The target was the UPF0235 protein BHK69_03685 from Alphaproteobacteria.

Target sequence: MPAWRESPDGLLLSVRLTPRGGRDGLDGVETLADGREVLKVRVRASPSDGEANAALVALLAKLLGLPRSRVTLVAGASARSKTVLLEGDSATLLARLAAFLAAG

Starting nanobody, numbered sequentially rather than by an antibody scheme: QVQLQESGGGLVQAGGSLRLSCAASGTLYRIISMGWYRQAPGKEREFVAAIGSGGRTLYADSVKGRFTISRDNAKNTVYLQMNSLKPEDTAVYYCAVVELPRGSPGLNPYWGQGTQVTVSS

Co-folded model of the target and the binder:
């Protein structure tokens, strides 16, 4: 199961968030033991779920050219694995995400 | 005006190979990624492969080990070598080029018109 999938409203991301990173950024895709993929993300913010979650939303909005209101944490607020909805044209969002990961 | 020219599609038997090409022309400031996407009838467009300006590649799990993306920087051309083709690879394949435009913070994707790949059993 890929780290990203289309939905009627845009793109759903499966994310593994690491707080207290040296930089905010995308670290690539990891395949879990059960075959699911997750997008690895680092943020500088503290381990507090509220701060780390806000930093995740801000980072994705910035990287994908979306207002923060179009980036929603829809599951996993206190879990390592999170689900994020990116509202918008899914083809455009996917191309931007893939370009960023390939450029890194 | 940016123009993408895709070529190399066609009809091939299962187990066969095709090589797709996509040449980008026109006024582009900085290409940061080139890639391939595909859409089968009744399905959503899906990611196939991408290559960044530094040469890093990404592949969908469904094509890893069978498809190879490469680029020719002098020609602004991206290639997709598709080996061991399966009927489930049948789709319209679209080239995408992603630009970081001058004076703009956002990444601009440009899309080709698509080339049909049909894999018969």
């Amino acid at each position: 199961m890929p780290a990203w999938r289309e939905s009627p409203d845009g793109l759903l991301l499966s994310v593994r968030l690491t707080p207290r990173g040296g930089r905010d950024g995308l670290d690539g895709v990891e395949t879990l033991a059960d075959g699911r993929e997750v997008l690895k993300v680092r943020v500088r913010a503290s381990p507090s779920d509220g701060e780390a979650n806000a930093a995740l939303v801000a980072l994705l909005a910035k990287l994908l050219g979306l207002p923060r209101s179009r980036v929603t944490l829809v599951a996993g607020a206190s879990a390592r694995s999170k689900t994020v909805l990116l509202e918008g044209d899914s083809a455009t969002l996917l191309a931007r995400l893939a370009a960023f990961l390939a450029a890194g | 005006q940016v123009q993408l020219q895709e070529s190399g599609g066609g009809l091939v038997q299962a187990g066969g190979s095709l090589r797709l090409s996509c040449a980008a022309s026109g006024t582009l400031y900085r290409i940061i990624s080139m890639g391939w996407y595909r859409q089968a009838p009744g399905k959503e467009r899906e990611f196939v492969a991408a290559i960044g300006s530094g040469g890093r590649t990404l592949y969908a799990d469904s094509v890893k080990g069978r498809f190879t993306i490469s680029r020719d920087n002098a020609k602004n051309t991206v290639y997709l070598q598709m080996n061991s083709l399966k009927p489930e690879d049948t789709a319209v394949y679209y080239c995408a080029v992603v630009e970081l435009p001058r004076g703009s913070p956002g990444l601009n994707p440009y899309w080709g018109q698509g080339t049909q790949v049909t894999v018969s059993s």

Nothing here rests on measurement; every structure and every effect on binding is a prediction.

The first variant, P105L+G106P, changed two nanobody CDR3 residues that had no steady contact with the target. The predicted effect on affinity was strongly detrimental. No reliable binding pose emerged. The old contacts do not explain this, though moving a rigid proline one place along may have reshaped the loop.

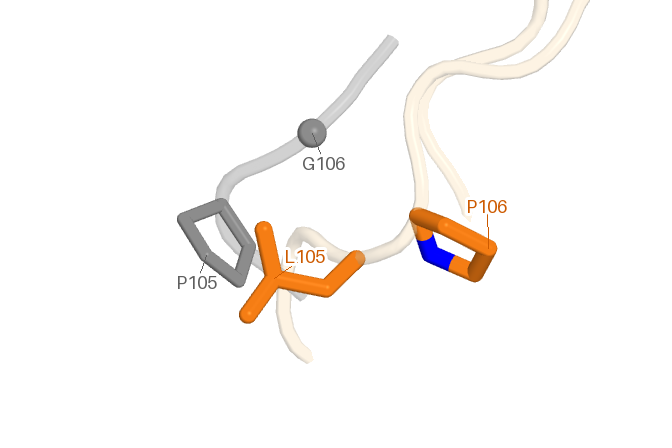
P105L+G106P laid onto the earlier pose, with old side chains in gray and new ones in orange; target residues, blue in these close-ups, are too distant to be drawn. Throughout, dashed lines are the polar contacts of just the one model drawn; the text counts only contacts that most of the models share.

S33I+A50Y altered S33 in CDR1, which lay against target A99, and A50 in CDR2, which grazed target A102. Modelling indicated greatly impaired binding. The variant could not be placed with confidence. Both old residues faced alanines on a target helix, and small side chains let proteins approach closely, so the added bulk may have held the two apart.

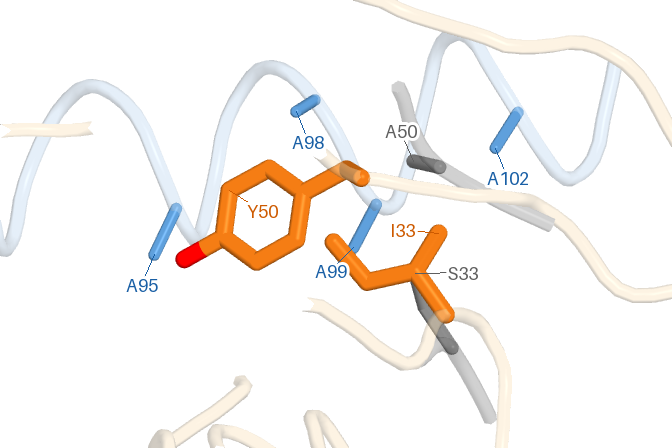
S33I+A50Y with target A95, A98, A99 and A102.

S33G+G52I removed the serine side chain beside target A99 and replaced a CDR2 glycine that lightly touched target A102 and A103. The predicted interface was far worse than that of the working design, still the starting nanobody. Again the pose was uncertain. Isoleucine may not have fitted where glycine sat, or the loss of serine's packing may have mattered.

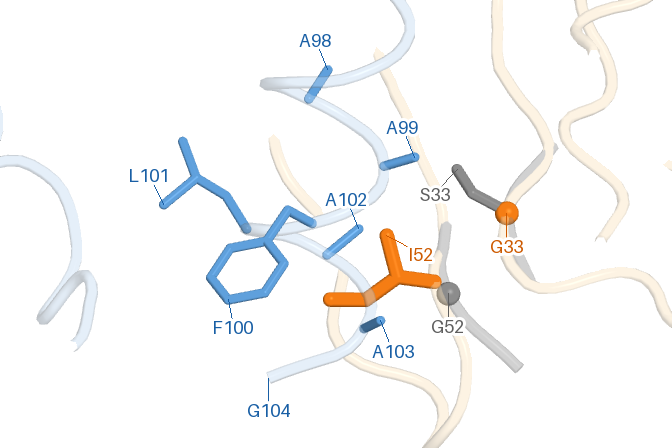
S33G+G52I laid onto the earlier pose, with target A98 through G104.

In R56H+P109M, the CDR2 arginine had hydrogen-bonded to the backbone of target L101 and rested on A102, while the CDR3 proline had contacted target T92. This variant was predicted to underperform the working design by a wide margin. It had no dependable pose. Histidine may have been too short to reach the backbone, but the flexible methionine could equally have been responsible.

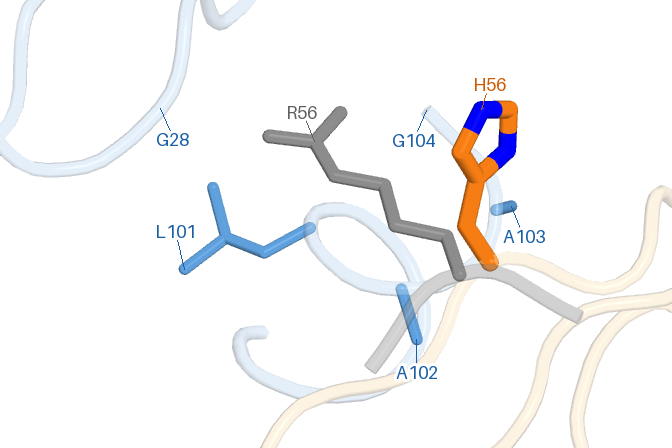
R56H with target G28 and L101 through G104.

G106P+P109V changed the CDR3 glycine that lacked a steady contact and the proline on target T92. The expected effect on affinity was beneficial, and this became the working design. P106 now touched target G65, while V109 kept T92 and added A95. A compact hydrophobic valine plausibly suited the helix surface, and proline may have steadied the loop. Because G106P had also appeared in the first variant, its value evidently depended on the accompanying mutation, or was outweighed there.

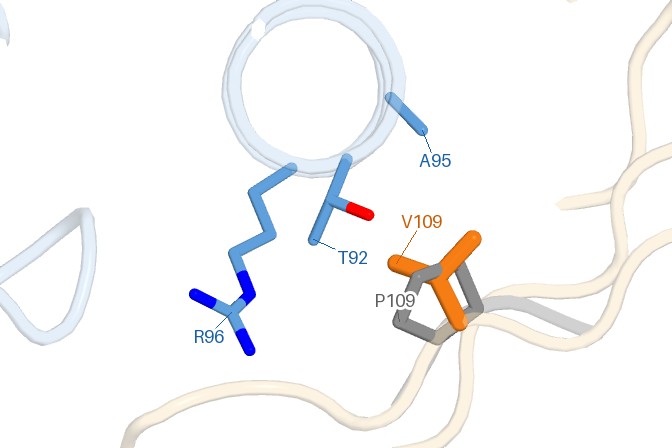
P109V with target T92, A95 and R96.

R56S+L58Y came next. In the working design, R56 now lay on target A102 and G104 and hydrogen-bonded to the G104 backbone, while L58, also in CDR2, covered target A98 and L101. The model indicated impaired binding. S56 retained A102 and the backbone bond. Y58 hydrogen-bonded to target E37 and the A3 backbone and packed against W4, E37 and L101, but gave up A98. Elsewhere, nanobody P105 gained target L63, E44 left target E6, and two close approaches between acidic residues disappeared. The contacts do not readily explain the decline, and they show that extra hydrogen bonds need not improve a prediction.

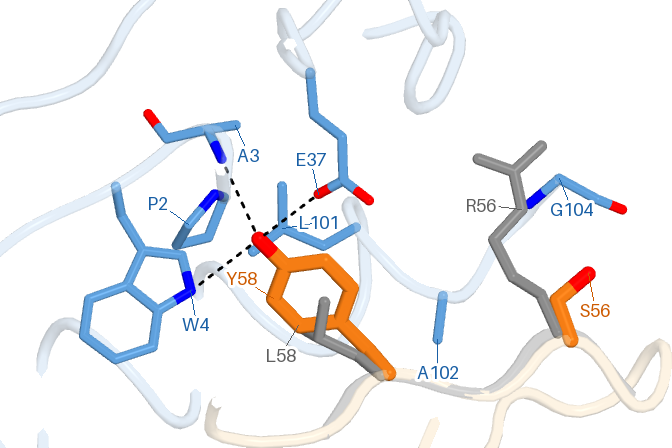
R56S+L58Y with the old nanobody laid onto the new pose, showing target A3, W4, E37, L101, A102 and G104.

R56K+L100R exchanged the same arginine, at target A102 and G104, and a CDR3 leucine with no steady contact. The predicted interface was better than that of the working design, and both mutations were carried forward. K56 hydrogen-bonded to the backbone of target L101 and lay on A102, while R100 only brushed target F100. Backbone carbonyls are exposed at a helix's C-terminal end, which probably suited lysine's positive tip. Arginine offers similar chemistry, however, and the gain cannot be assigned to either mutation alone.

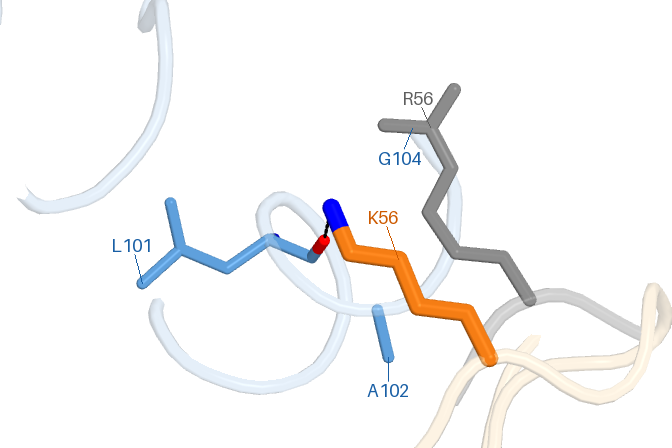
R56K with target L101, A102 and G104.

S33R+G52I enlarged the serine against target A99 and the glycine at the edge of target A102. Its predicted binding fell far short of the working design's. No convincing pose was found. G52I had now accompanied both a smaller and a larger residue at position 33 with the same result, which cast suspicion on the isoleucine without clearing either partner.

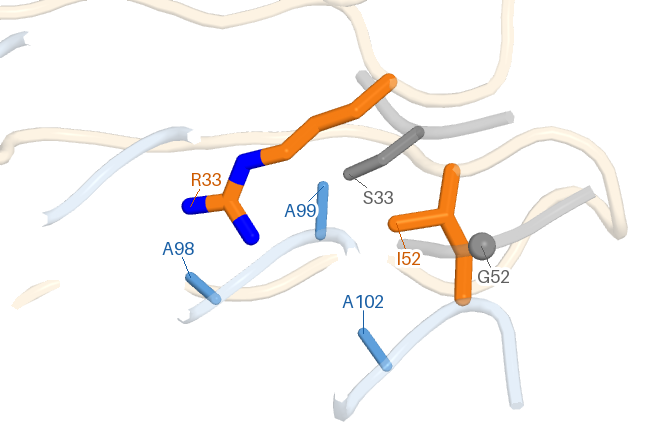
S33R+G52I with target A98, A99 and A102.

S33I+L107I paired a change beside target A99 with one at CDR3 L107, whose backbone hydrogen-bonded to target R96 and whose side chain lay on target F100. The predicted effect on affinity was severely detrimental. The modelled complex was too uncertain to read contacts from. Isoleucine branches close to the backbone, which could have caused crowding at either site.

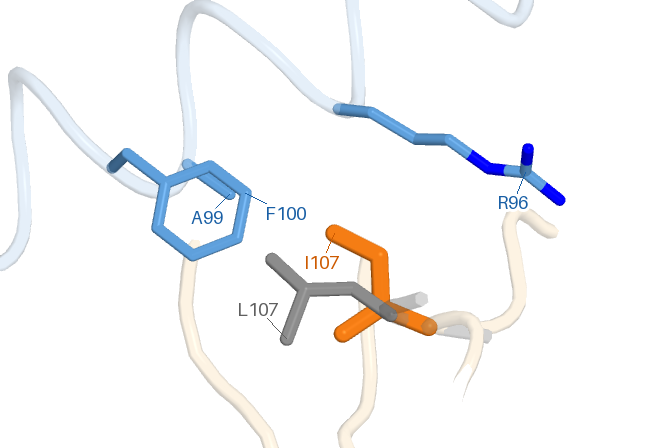
L107I with target R96, A99 and F100.

L107I+V109L changed the same leucine, at target R96 and F100, along with the valine on target A95. Modelling pointed to much weaker binding. I107 lost both the hydrogen bond and F100, retaining only a slight touch on R96. L109 reached target T92 as well as A95, but nanobody Y37, F47 and V98 lost target L94, A98 and A95, respectively. The altered loop may have eased the nanobody away from the helix, trading a local gain for wider losses.

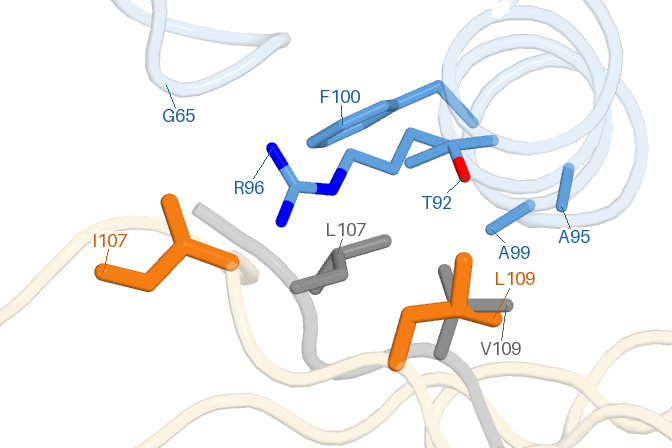
L107I+V109L with target T92, A95, R96, A99 and F100.

I32L+K56S replaced a CDR1 isoleucine resting on target A99 and the lysine that bonded to the target L101 backbone and lay on A102. The computed interface was much poorer than the working design's. The pose shifted, L32 made no steady contact, and S56 scarcely reached A102. Weakening two holds on the helix at once probably let the nanobody slip. Serine had kept a backbone bond in R56S+L58Y, so its short reach was not a complete explanation.

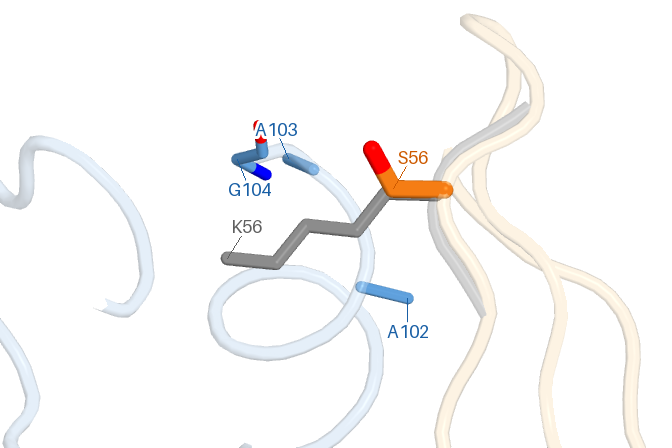
K56S with the old nanobody laid onto the new pose, showing target A102, A103 and G104.

P105E+L107A changed a proline that skimmed target K62 and L63, and the leucine that contacted target R96 and F100. The variant was predicted to outperform the working design and took its place. E105 made no steady contact, so no salt bridge accounted for the gain. A107 kept the backbone hydrogen bond to R96, and nanobody P101 now packed against target F100. Trimming the leucine may have let the loop settle differently around that aromatic ring, although removing the proline could also have helped.

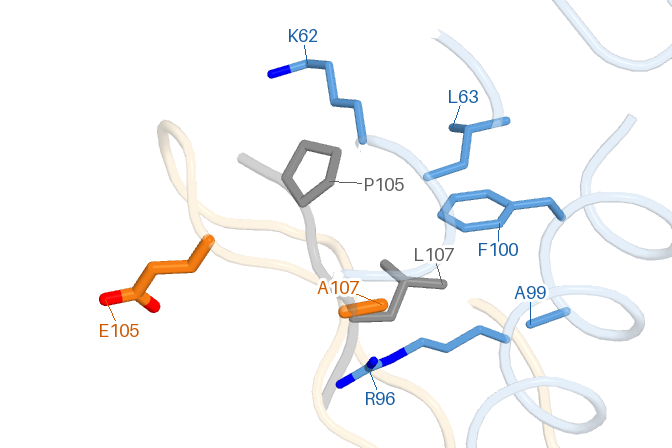
P105E+L107A with target K62, L63, R96, A99 and F100.

A50K+P101F altered an alanine just touching target A98 and the CDR3 proline on target F100. The expected effect on affinity was highly detrimental. No pose could be trusted. Lysine may have forced a long, charged side chain against a nonpolar surface, while phenylalanine removed a proline that may have shaped the loop.

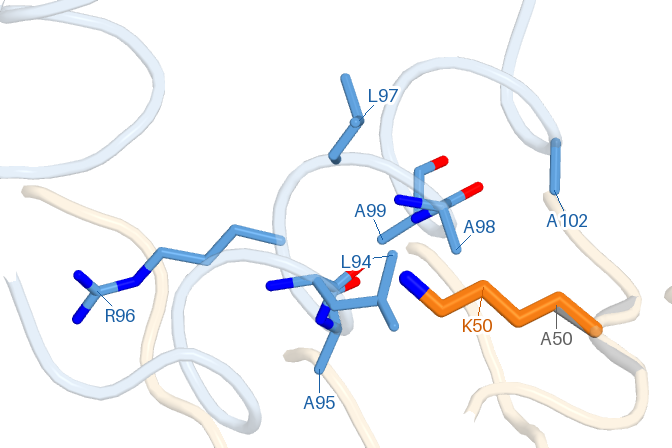
A50K laid onto the earlier pose, with target L94 through A99 and A102.

S33T+V98L added one carbon each to the serine on target A99 and the CDR3 valine on target A95 and A99. The model indicated sharply impaired binding. T33 kept A99 and L98 added target R96, but nanobody Y37, F47 and P101 lost target L94, A98 and F100, respectively. Nanobody K64 formed a salt bridge with target E37, while E46 came near the like-charged target E6. Even this modest extra bulk seems to have disturbed the close fit along the helix.

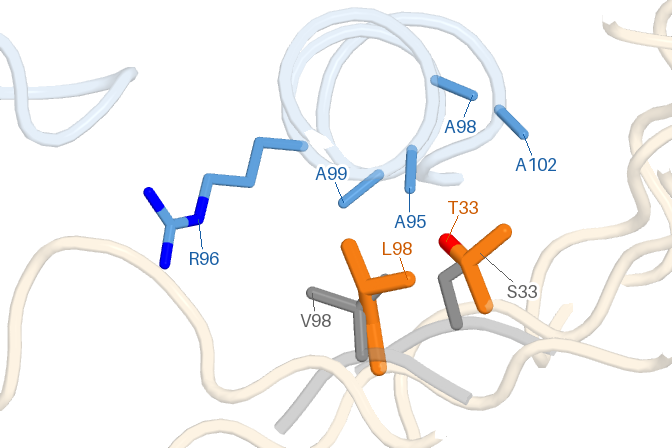
S33T+V98L with target A95, R96, A98, A99 and A102.

P106S+A107L replaced the proline, by then against target G65 and R96, and restored leucine at the position whose backbone bonded to R96. The predicted interface was far inferior to the working design's. S106 had no steady contact. L107 kept the hydrogen bond and packed on target R96 and F100, and V109 regained target T92, but P101 lost F100. This suggested that L107 and P101 competed for the same ring, though losing the packing and rigidity of P106 may have mattered as much.

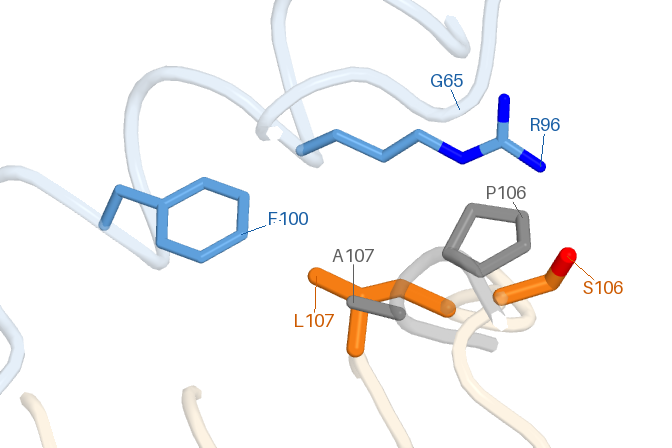
P106S+A107L with target G65, R96 and F100.

I32N+S33L changed adjacent CDR1 residues, the isoleucine on target A99 and F100 and the serine on A99. Its predicted binding lagged far behind the working design's. N32 barely reached A99, while L33 contacted both A98 and A99. Nanobody Y37 gained a hydrogen bond to the target A95 backbone, but F47, P101 and W111 lost target A98, F100 and A95, respectively. Polar asparagine was probably a poor substitute on this hydrophobic patch, and leucine may have wedged the surfaces apart.

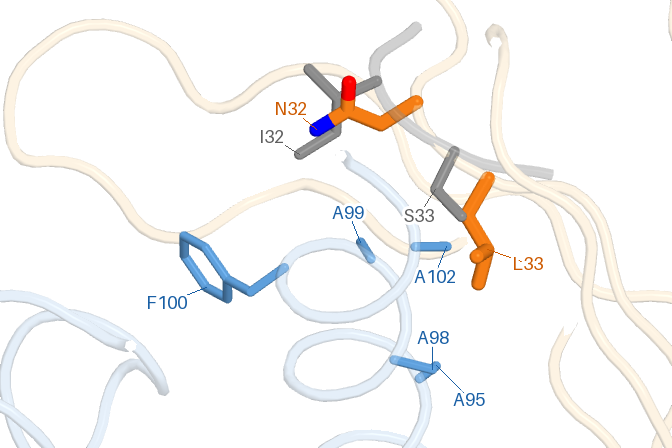
I32N+S33L with target A95, A98, A99, F100 and A102.

The best design overall carried R56K+L100R+P105E+G106P+L107A+P109V. It had a confidently modelled interface and was predicted to bind far better than the starting nanobody.

Final sequence: QVQLQESGGGLVQAGGSLRLSCAASGTLYRIISMGWYRQAPGKEREFVAAIGSGGKTLYADSVKGRFTISRDNAKNTVYLQMNSLKPEDTAVYYCAVVERPRGSEPANVYWGQGTQVTVSS

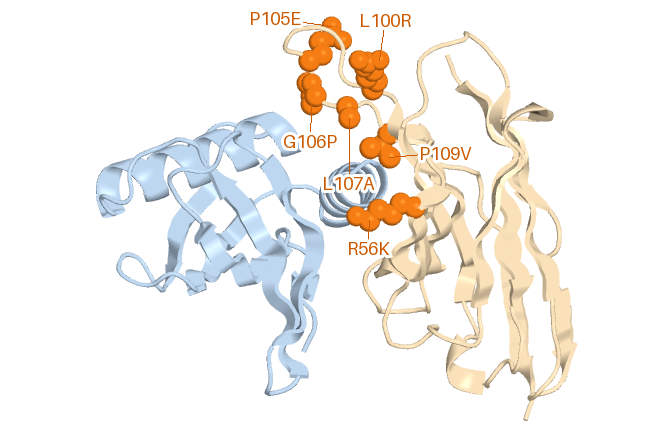
The whole final complex, with the target in pale blue, the nanobody in pale orange and the side chains that differ from the start as orange spheres.

The predictions favored a close, mostly hydrophobic fit against the target's alanine-rich helix from A91 to A102. Large nanobody framework aromatics carried much of it, with Y37 on L94 and A95, F47 on W4, L94 and A98, and W111 on A91 and A95. Aliphatic side chains completed the surface: I32 on A99 and F100, L58 on A98, L101 and A102, V98 on A95 and A99, and V109 on A95.

Around this core, the favored nanobody had a long, positive side chain at position 56 to meet the backbone at the helix end. Its CDR3 set P101 against target F100 and P106 against target G65 and R96, with a small A107 bonding to R96 through its backbone. R100 and E105 were carried along without a clear contact role.

The predictions argued for keeping nanobody S33, A50 and G52 as the small residues they were, since every variant that changed one fared far worse. They also disfavored variants with isoleucine at 107, leucine at 98 or 109, or a replacement for I32. Mutations always came in pairs, so these preferences remain inferences. The recurring lesson was to avoid new local contacts that came at the cost of packing along the helix.